Student: The target is a PqqD family protein from Alphaproteobacteria: MRGYTMDRFDPATLIASDPEVVGCTLGDGSALLNLRTNIYYSLNEVGSFVWNAVGEPVPFAHLVERVCTQFGAPAEVVESDLTHLVRKLDAAGLVQCTLQ

The starting binder is this nanobody: EVQLVESGGGLVQPGGSLRLSCAASGRGFFMNTYAWYRQAPGKGRELVAGISFRGNTNYADSVKGRFTISRDNAKNTLYLQMNSLRPEDTAVYYCAAGDPLSYSRYGRGEEEYDYWGQGTLVTVSS

Backbone model:
């Protein structure tokens, strides 16, 4: 089960929004509804940027680069925080993570 | 998870100043949203100031022009500079952090914030 993987994200892992999740912009962030669970979520400004970036499948390494560029942050900090965020999105059923 | 520890509270005369600090530890300071809240005796908790990742700030009307929120990413620390303090500013002040992803909220604001500090007491009295 994805929640119990012993690995960090492989740089080539593709991250994509789940088609059963409906999202909309709300202020600086986003509101999401997981249609399978009927659970609502909100994303702050950074979370919303990440969500929009995974509207098409994107390798984890590229997602790190995009966040670094957009927010002017060091890659090590972004990689760590983004790993945590993507794991939470995955656990909530909001994204699909596919190893290549 | 993020842990938050407030400091800098104390007793001050009206018109005085205090600077509150909130040290964040654990998961990164970078992606979270931060705010200061306060709770006066016998009252509900209210927003004082918030700061977004890009540094956009918002303030309660009662503190605009007197209080300044800031964040120091190198030190993983959130600050609240409080000037021209009044007796009605007397409260326990709380640092709060919101995860980039959180459960849905219905109108209260506080539910945006998943992590809360223990609070630091500010007393403004002659």
């Amino acid at each position: 089960m994805r929640g119990y993987t012993m690995d960090r994200f492989d740089p080539a892992t593709l991250i994509a929004s789940d088609p059963e999740v409906v999202g909309c912009t709300l202020g600086d962030g986003s509101a999401l509804l997981n249609l399978r669970t009927n659970i609502y979520y909100s994303l702050n400004e950074v979370g919303s940027f990440v969500w929009n970036a995974v509207g098409e499948p994107v390798p984890f390494a590229h997602l790190v680069e995009r966040v670094c560029t957009q927010f002017g942050a060091p890659a090590e900090v972004v990689e760590s925080d983004l790993t945590h965020l993507v794991r939470k999105l995955d656990a909530a059923g909001l994204v699909q993570c596919t190893l290549q | 998870e993020v842990q938050l520890v407030e400091s800098g509270g104390g007793l001050v005369q009206p018109g005085g100043s205090l600077r509150l600090s909130c040290a964040a530890s654990g998961r990164g300071f970078f992606m979270n949203t931060y705010a200061w809240y306060r709770q006066a005796p016998g009252k509900g908790r209210e927003l004082v100031a918030g700061i977004s990742f890009r540094g956009n700030t918002n303030y309660a009307d009662s503190v605009k022009g007197r209080f300044t929120i800031s964040r120091d990413n190198a030190k993983n620390t959130l600050y609240l500079q409080m000037n021209s303090l009044r007796p009605e500013d007397t409260a326990v002040y709380y640092c709060a952090a919101g995860d980039p992803l959180s459960y849905s909220r219905y109108g209260r604001g506080e539910e945006e914030y998943d992590y809360w500090g223990q609070g630091t007491l500010v007393t403004v009295s002659s």

How does it sit?

Tutor: Its CDR3 loop pairs backbone to backbone with target Y40, S42 and N44, setting binder L101 in a largely hydrophobic patch. In CDR1, F30 and M31 lean on the target's helices, while CDR2 reaches target E45 and F71. All structures and outcomes here are predictions, with no measured affinities behind them. Each step changes the incumbent, the best binder so far.

Student: The first step makes R27→H, T33→N, R54→S and S102→I. The originals hydrogen-bond to target H84, N44 and S42, except R54, which salt-bridges E45 and touches F71. What happens?

Tutor: Predicted affinity holds steady. H27 still meets target H84, N33 and S54 hydrogen-bond to N44 and E45, and I102 keeps the backbone bond to S42. Retaining these partners may cushion the missing salt bridge.

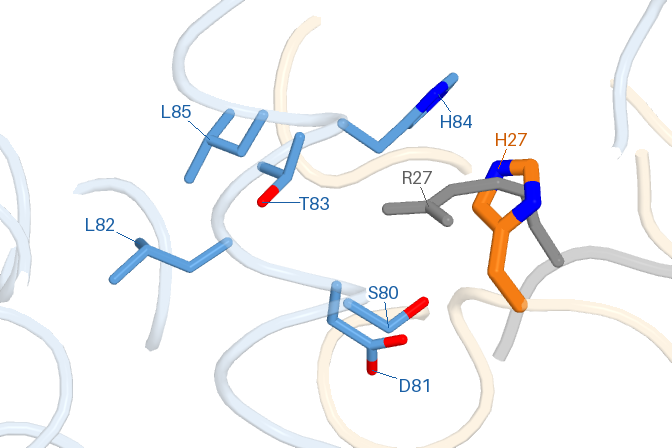
R27→H near target H84, with the old side chain gray, the new one orange and target residues blue. Dashes in these pictures mark polar contacts in a single prediction; only those that persist from model to model count as bonds in the text.

Student: What about Y115→D, at a CDR3 position without lasting target contact?

Tutor: There is no real predicted change. Aspartate doesn't engage the target either.

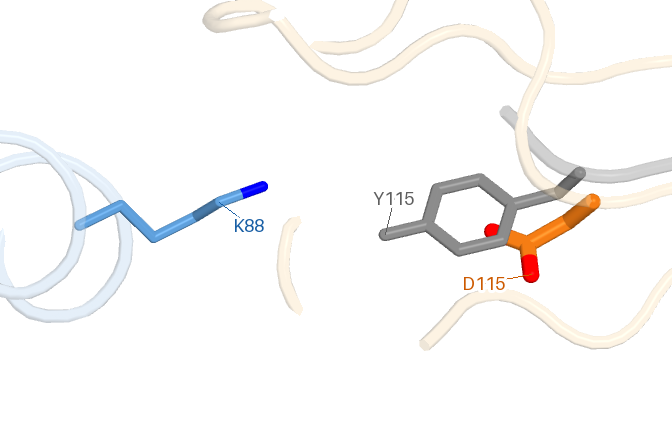
Y115→D with target K88.

Student: Next come R27→T, L101→Y, S102→T and S104→L. R27, S102 and S104 meet target H84, S42 and Y40, while L101 nestles among Y41, L43, K88, L89 and L94.

Tutor: That is a large predicted loss, with no reliable placement of the binder. Tyrosine may be too bulky for the leucine's site, but no single substitution can be blamed.

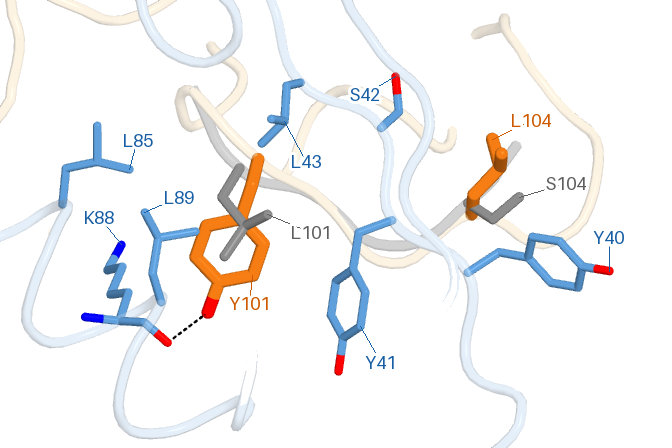
L101→Y and S104→L near target Y40, Y41, L43 and L89.

Student: And P100→N? This CDR3 proline touches target L85 and bonds to the backbone of N44.

Tutor: Predicted affinity falls. Asparagine keeps both contacts and adds a hydrogen bond to target K88, while binder F30 leaves target V67. Proline's rigid ring may help shape the loop.

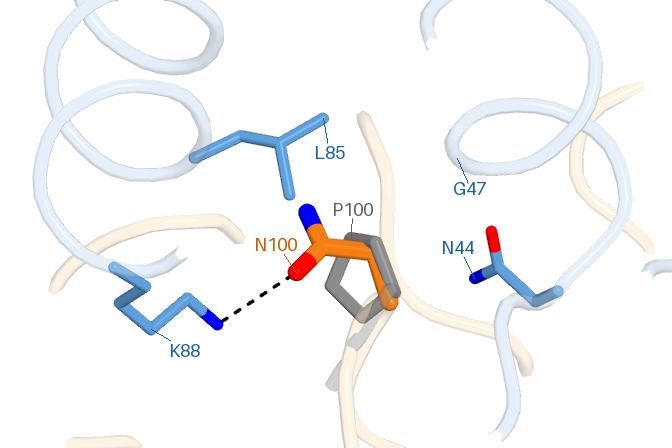
P100→N among target N44, L85 and K88.

Student: R54→F replaces the CDR2 arginine that salt-bridges target E45 and rests on F71.

Tutor: Expected binding is about the same. Phenylalanine lies against both, perhaps compensating for the salt bridge, although binder Y103 slips off target Y41.

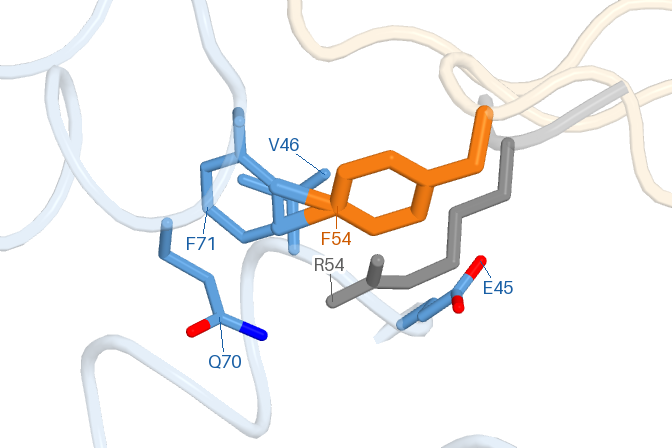
R54→F beside target E45 and F71.

Student: What of S104→K, where serine touches target Y40 and pairs with its backbone?

Tutor: The prediction stays level. Lysine loses the packing but keeps the backbone bond, which needs no particular side chain.

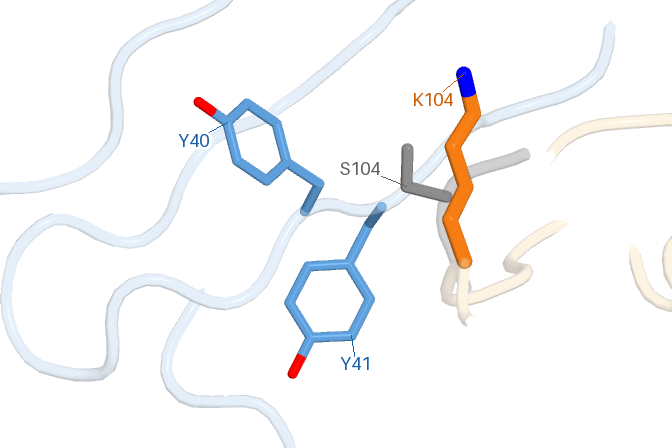
S104→K beside target Y40 and Y41.

Student: M31 lies against target V46, D81 and L82, with its backbone bonded to N44. How does M31→F fare?

Tutor: Predicted affinity is essentially unchanged. The ring additionally reaches target V67 and V78, but binder F30 loses those and F71. The neighboring rings seem to compete for one surface.

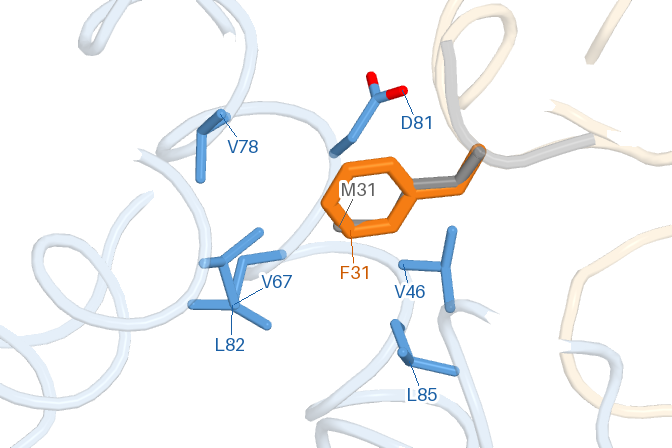
M31→F among target V46, V67, V78 and D81.

Student: Now take R27→K, F30→S, L101→K and Y106→L. R27 meets target H84, F30 covers a patch including V67, F71 and V78, L101 occupies its hydrophobic site, and Y106 has no regular partner.

Tutor: This is expected to be a much weaker binder, and no dependable complex emerges. Burying a charge at 101 is a plausible cause, though shrinking F30 could contribute.

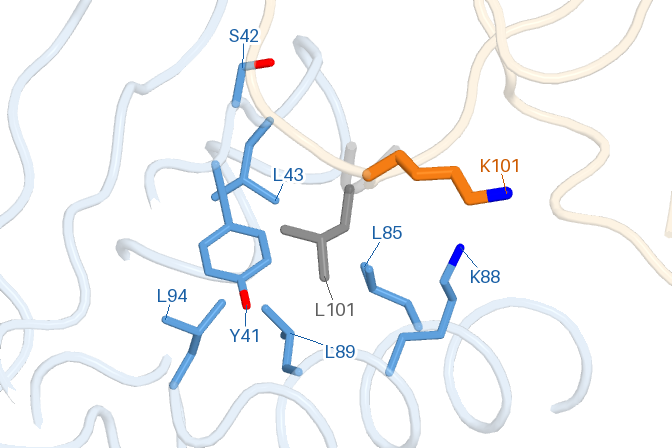
L101→K, overlaid on the earlier design's pose, near target Y41, L43, K88 and L89.

Student: How about F30→K, M31→K, S52→N and F53→I? The first pair cover the target's helices, S52 grazes its E45, and F53 touches its F71.

Tutor: Predicted affinity falls sharply, again without a trustworthy binding arrangement. Adjacent lysines probably suit that greasy surface poorly, but their effect isn't isolated.

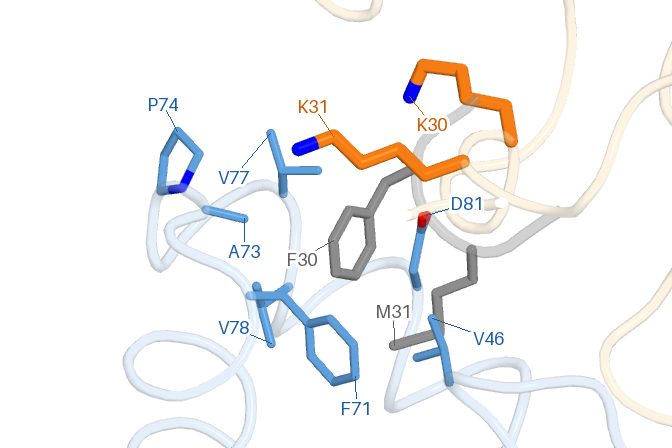
M31→K and F30→K, overlaid on the earlier design's pose, near target V46, F71 and V78.

Student: Y103→F removes the hydroxyl from a CDR3 ring lying on target I39 and Y41.

Tutor: It brings neither a predicted gain nor a loss. Both contacts persist, so the hydroxyl looks dispensable.

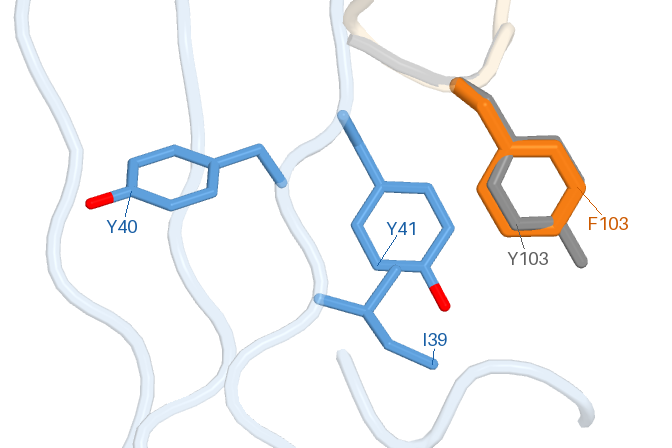
Y103→F beside target I39 and Y41.

Student: And R105→H, where the CDR3 arginine has no stable target partner?

Tutor: Expected affinity hardly moves, and histidine finds no partner either.

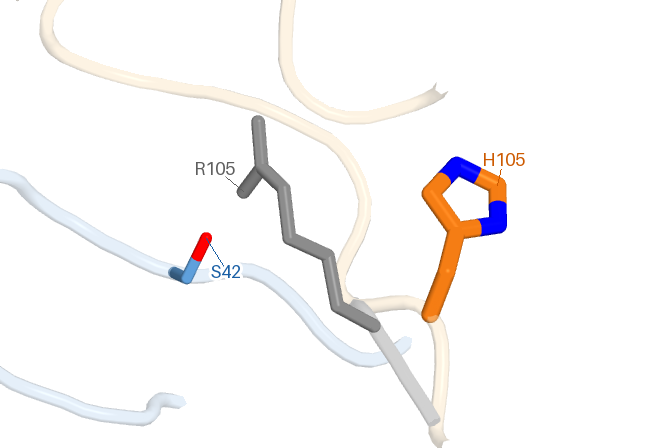
R105→H with target S42.

Student: What if R105→G removes that side chain altogether?

Tutor: The prediction is again flat. Glycine makes no lasting contact, suggesting this side chain contributes little.

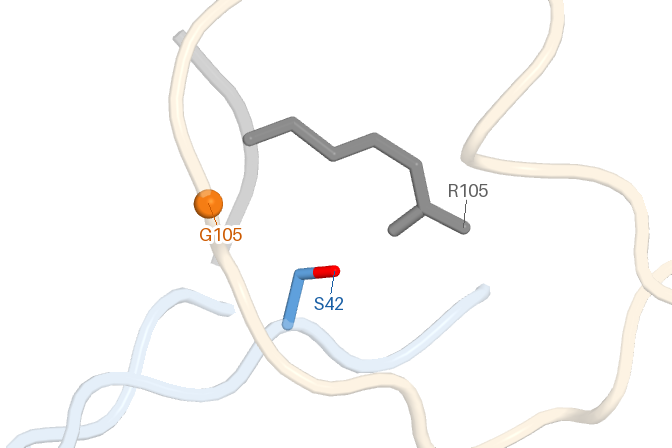
R105→G with target S42.

Student: T33→D changes a CDR1 threonine that hydrogen-bonds to target N44.

Tutor: Predicted affinity rises, and this replaces the starting design as incumbent. Aspartate rests against target N44 without that bond here, and binder F30 loses target V67 and F71. These contacts don't explain the improvement.

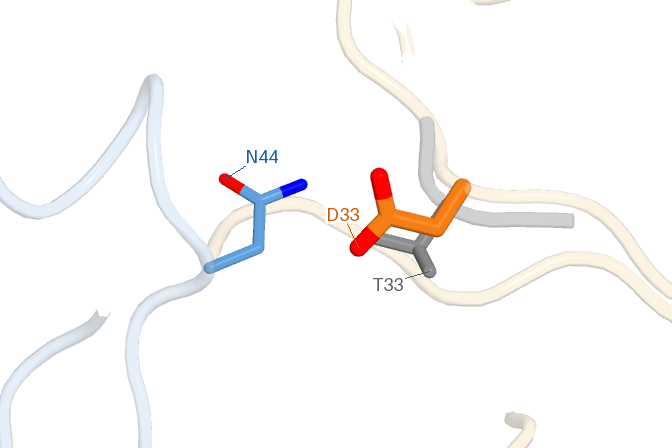
T33→D beside target N44.

Student: Onto that go F30→R, N56→R, S104→I and E112→L. F30 now touches target A73 and V77 and has a backbone bond with D81, while S104 pairs with Y40. Binder N56 and E112 have no settled contacts.

Tutor: The set gives a predicted gain and becomes the incumbent. R56 in CDR2 salt-bridges target D28, I104 spreads over Y40, Y41 and S42, R30 keeps V77 and D81, and L112 brushes S42. Binder F29 also settles onto target D81, H84 and L85, while binder G28 and M31 give up backbone bonds to D81 and N44. The charge pair and added packing could both help, but the credit can't be divided.

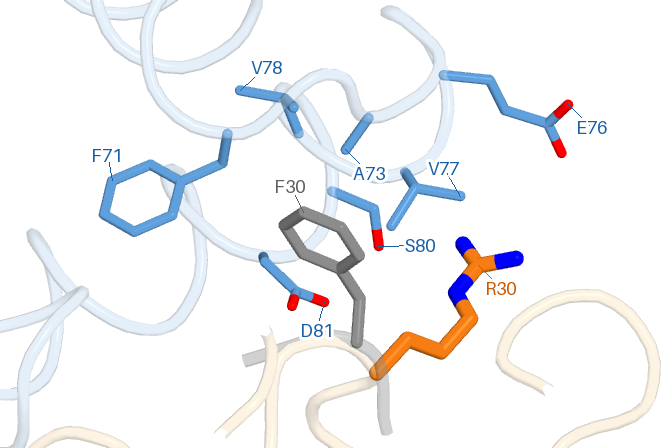
F30→R near target A73, V77 and D81.

Student: What does M31→F do in this background? Methionine now contacts target V46, V67, V78 and D81.

Tutor: This time the predicted loss is large. Phenylalanine keeps those contacts and its backbone bonds to target N44, but binder F29 leaves D81, H84 and L85. A previously tolerated ring apparently disrupts the new CDR1 arrangement.

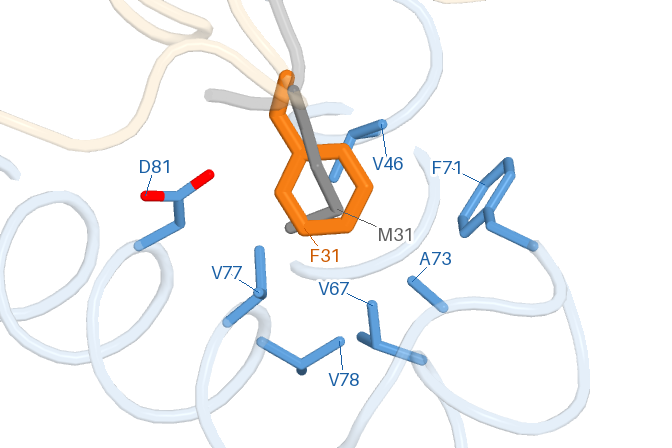
M31→F among target V46, V67, V78 and D81.

Student: And F29→D? That ring lies along target D81, H84, L85 and K88.

Tutor: Predicted affinity falls steeply. Aspartate holds none of those contacts, and binder M31 loses target V67. A small acid probably can't replace the ring's surface, and target D81 may repel it.

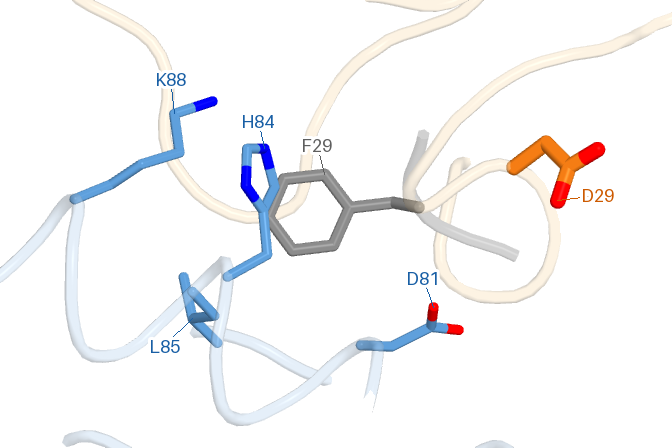
F29→D near target D81, H84, L85 and K88.

Student: M31→Y returns to the methionine amid target V46, V67, V78 and D81.

Tutor: The variant is expected to be a far weaker binder. Tyrosine keeps target V46 and D81 and gains the backbone bond to N44, but misses V67 and V78. Binder F29 disengages again, suggesting the same trouble with an aromatic neighbor.

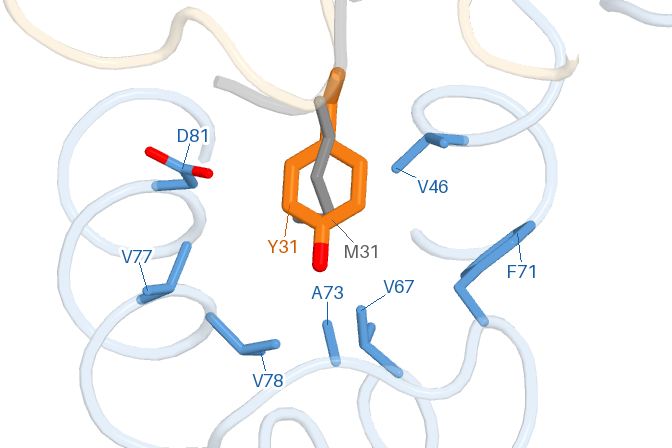
M31→Y among target V46, V67, V78 and D81.

Student: What about Y103→E, where tyrosine now touches only target I39?

Tutor: This is expected to be a stronger binder, and it takes over as incumbent. Glutamate lies against target I39 and Y41. Its methylene groups may supply the packing while its charge stays exposed, since no salt bridge appears.

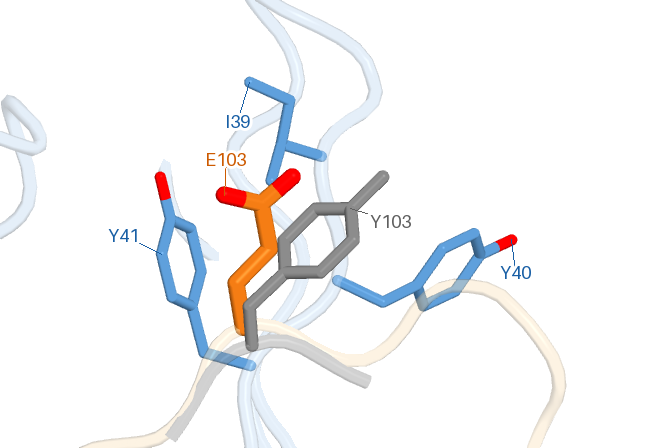
Y103→E beside target I39 and Y41.

Student: Then come S52→D, S102→T, E103→P and L112→S. S52 and L112 skim target E45 and S42, S102 pairs with the S42 backbone, and E103 touches I39 and Y41.

Tutor: A large predicted loss follows. D52 and S112 lack stable contacts, T102 keeps the backbone bond, and P103 retains only target Y41. Binder F29 also comes off its helix. Proline may distort the paired strand, though the other substitutions could share the blame.

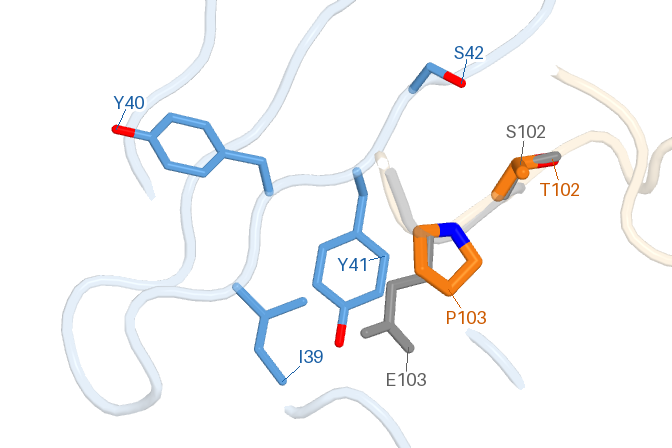
S102→T and E103→P along target I39, Y40, Y41 and S42.

Student: Which design comes out best?

Tutor: The incumbent after Y103→E, which also carries F30→R, T33→D, N56→R, S104→I and E112→L. It is expected to bind far more strongly than the start, through a confidently modelled interface: EVQLVESGGGLVQPGGSLRLSCAASGRGFRMNDYAWYRQAPGKGRELVAGISFRGRTNYADSVKGRFTISRDNAKNTLYLQMNSLRPEDTAVYYCAAGDPLSEIRYGRGEELYDYWGQGTLVTVSS

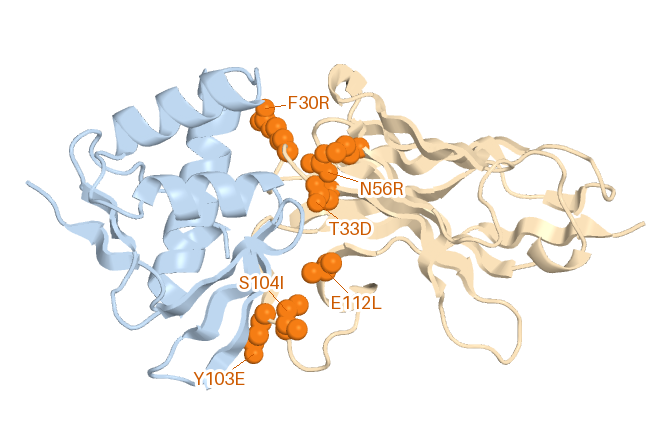
The final complex, with the target pale blue, the binder pale orange and side chains that differ from the start as orange spheres.

Student: So what does this target want from a binder?

Tutor: The predictions favor a CDR3 whose backbone at 100, 102 and 104 pairs with target N44, S42 and Y40. Proline is preferred to asparagine at 100, and glutamate to tyrosine at 103. Aliphatic L101 and I104 appear to suit the nearby hydrophobic surfaces, though neither is assessed alone.

In CDR1, they favor aromatic F29 against target H84 and L85, flexible M31 against V46, V67 and V78, and D33 beside N44. Around these, binder R54, R56 and D99 complement target E45, D28 and K88, although the R54 bridge looks replaceable. Binder positions 105 and 115 seem to matter little.

They disfavor an acid at 29 and, once F29 is seated, aromatic rings at 31. Less certainly, because these come in combinations, they argue against lysines at 30 and 31, lysine or tyrosine at 101, and proline at 103.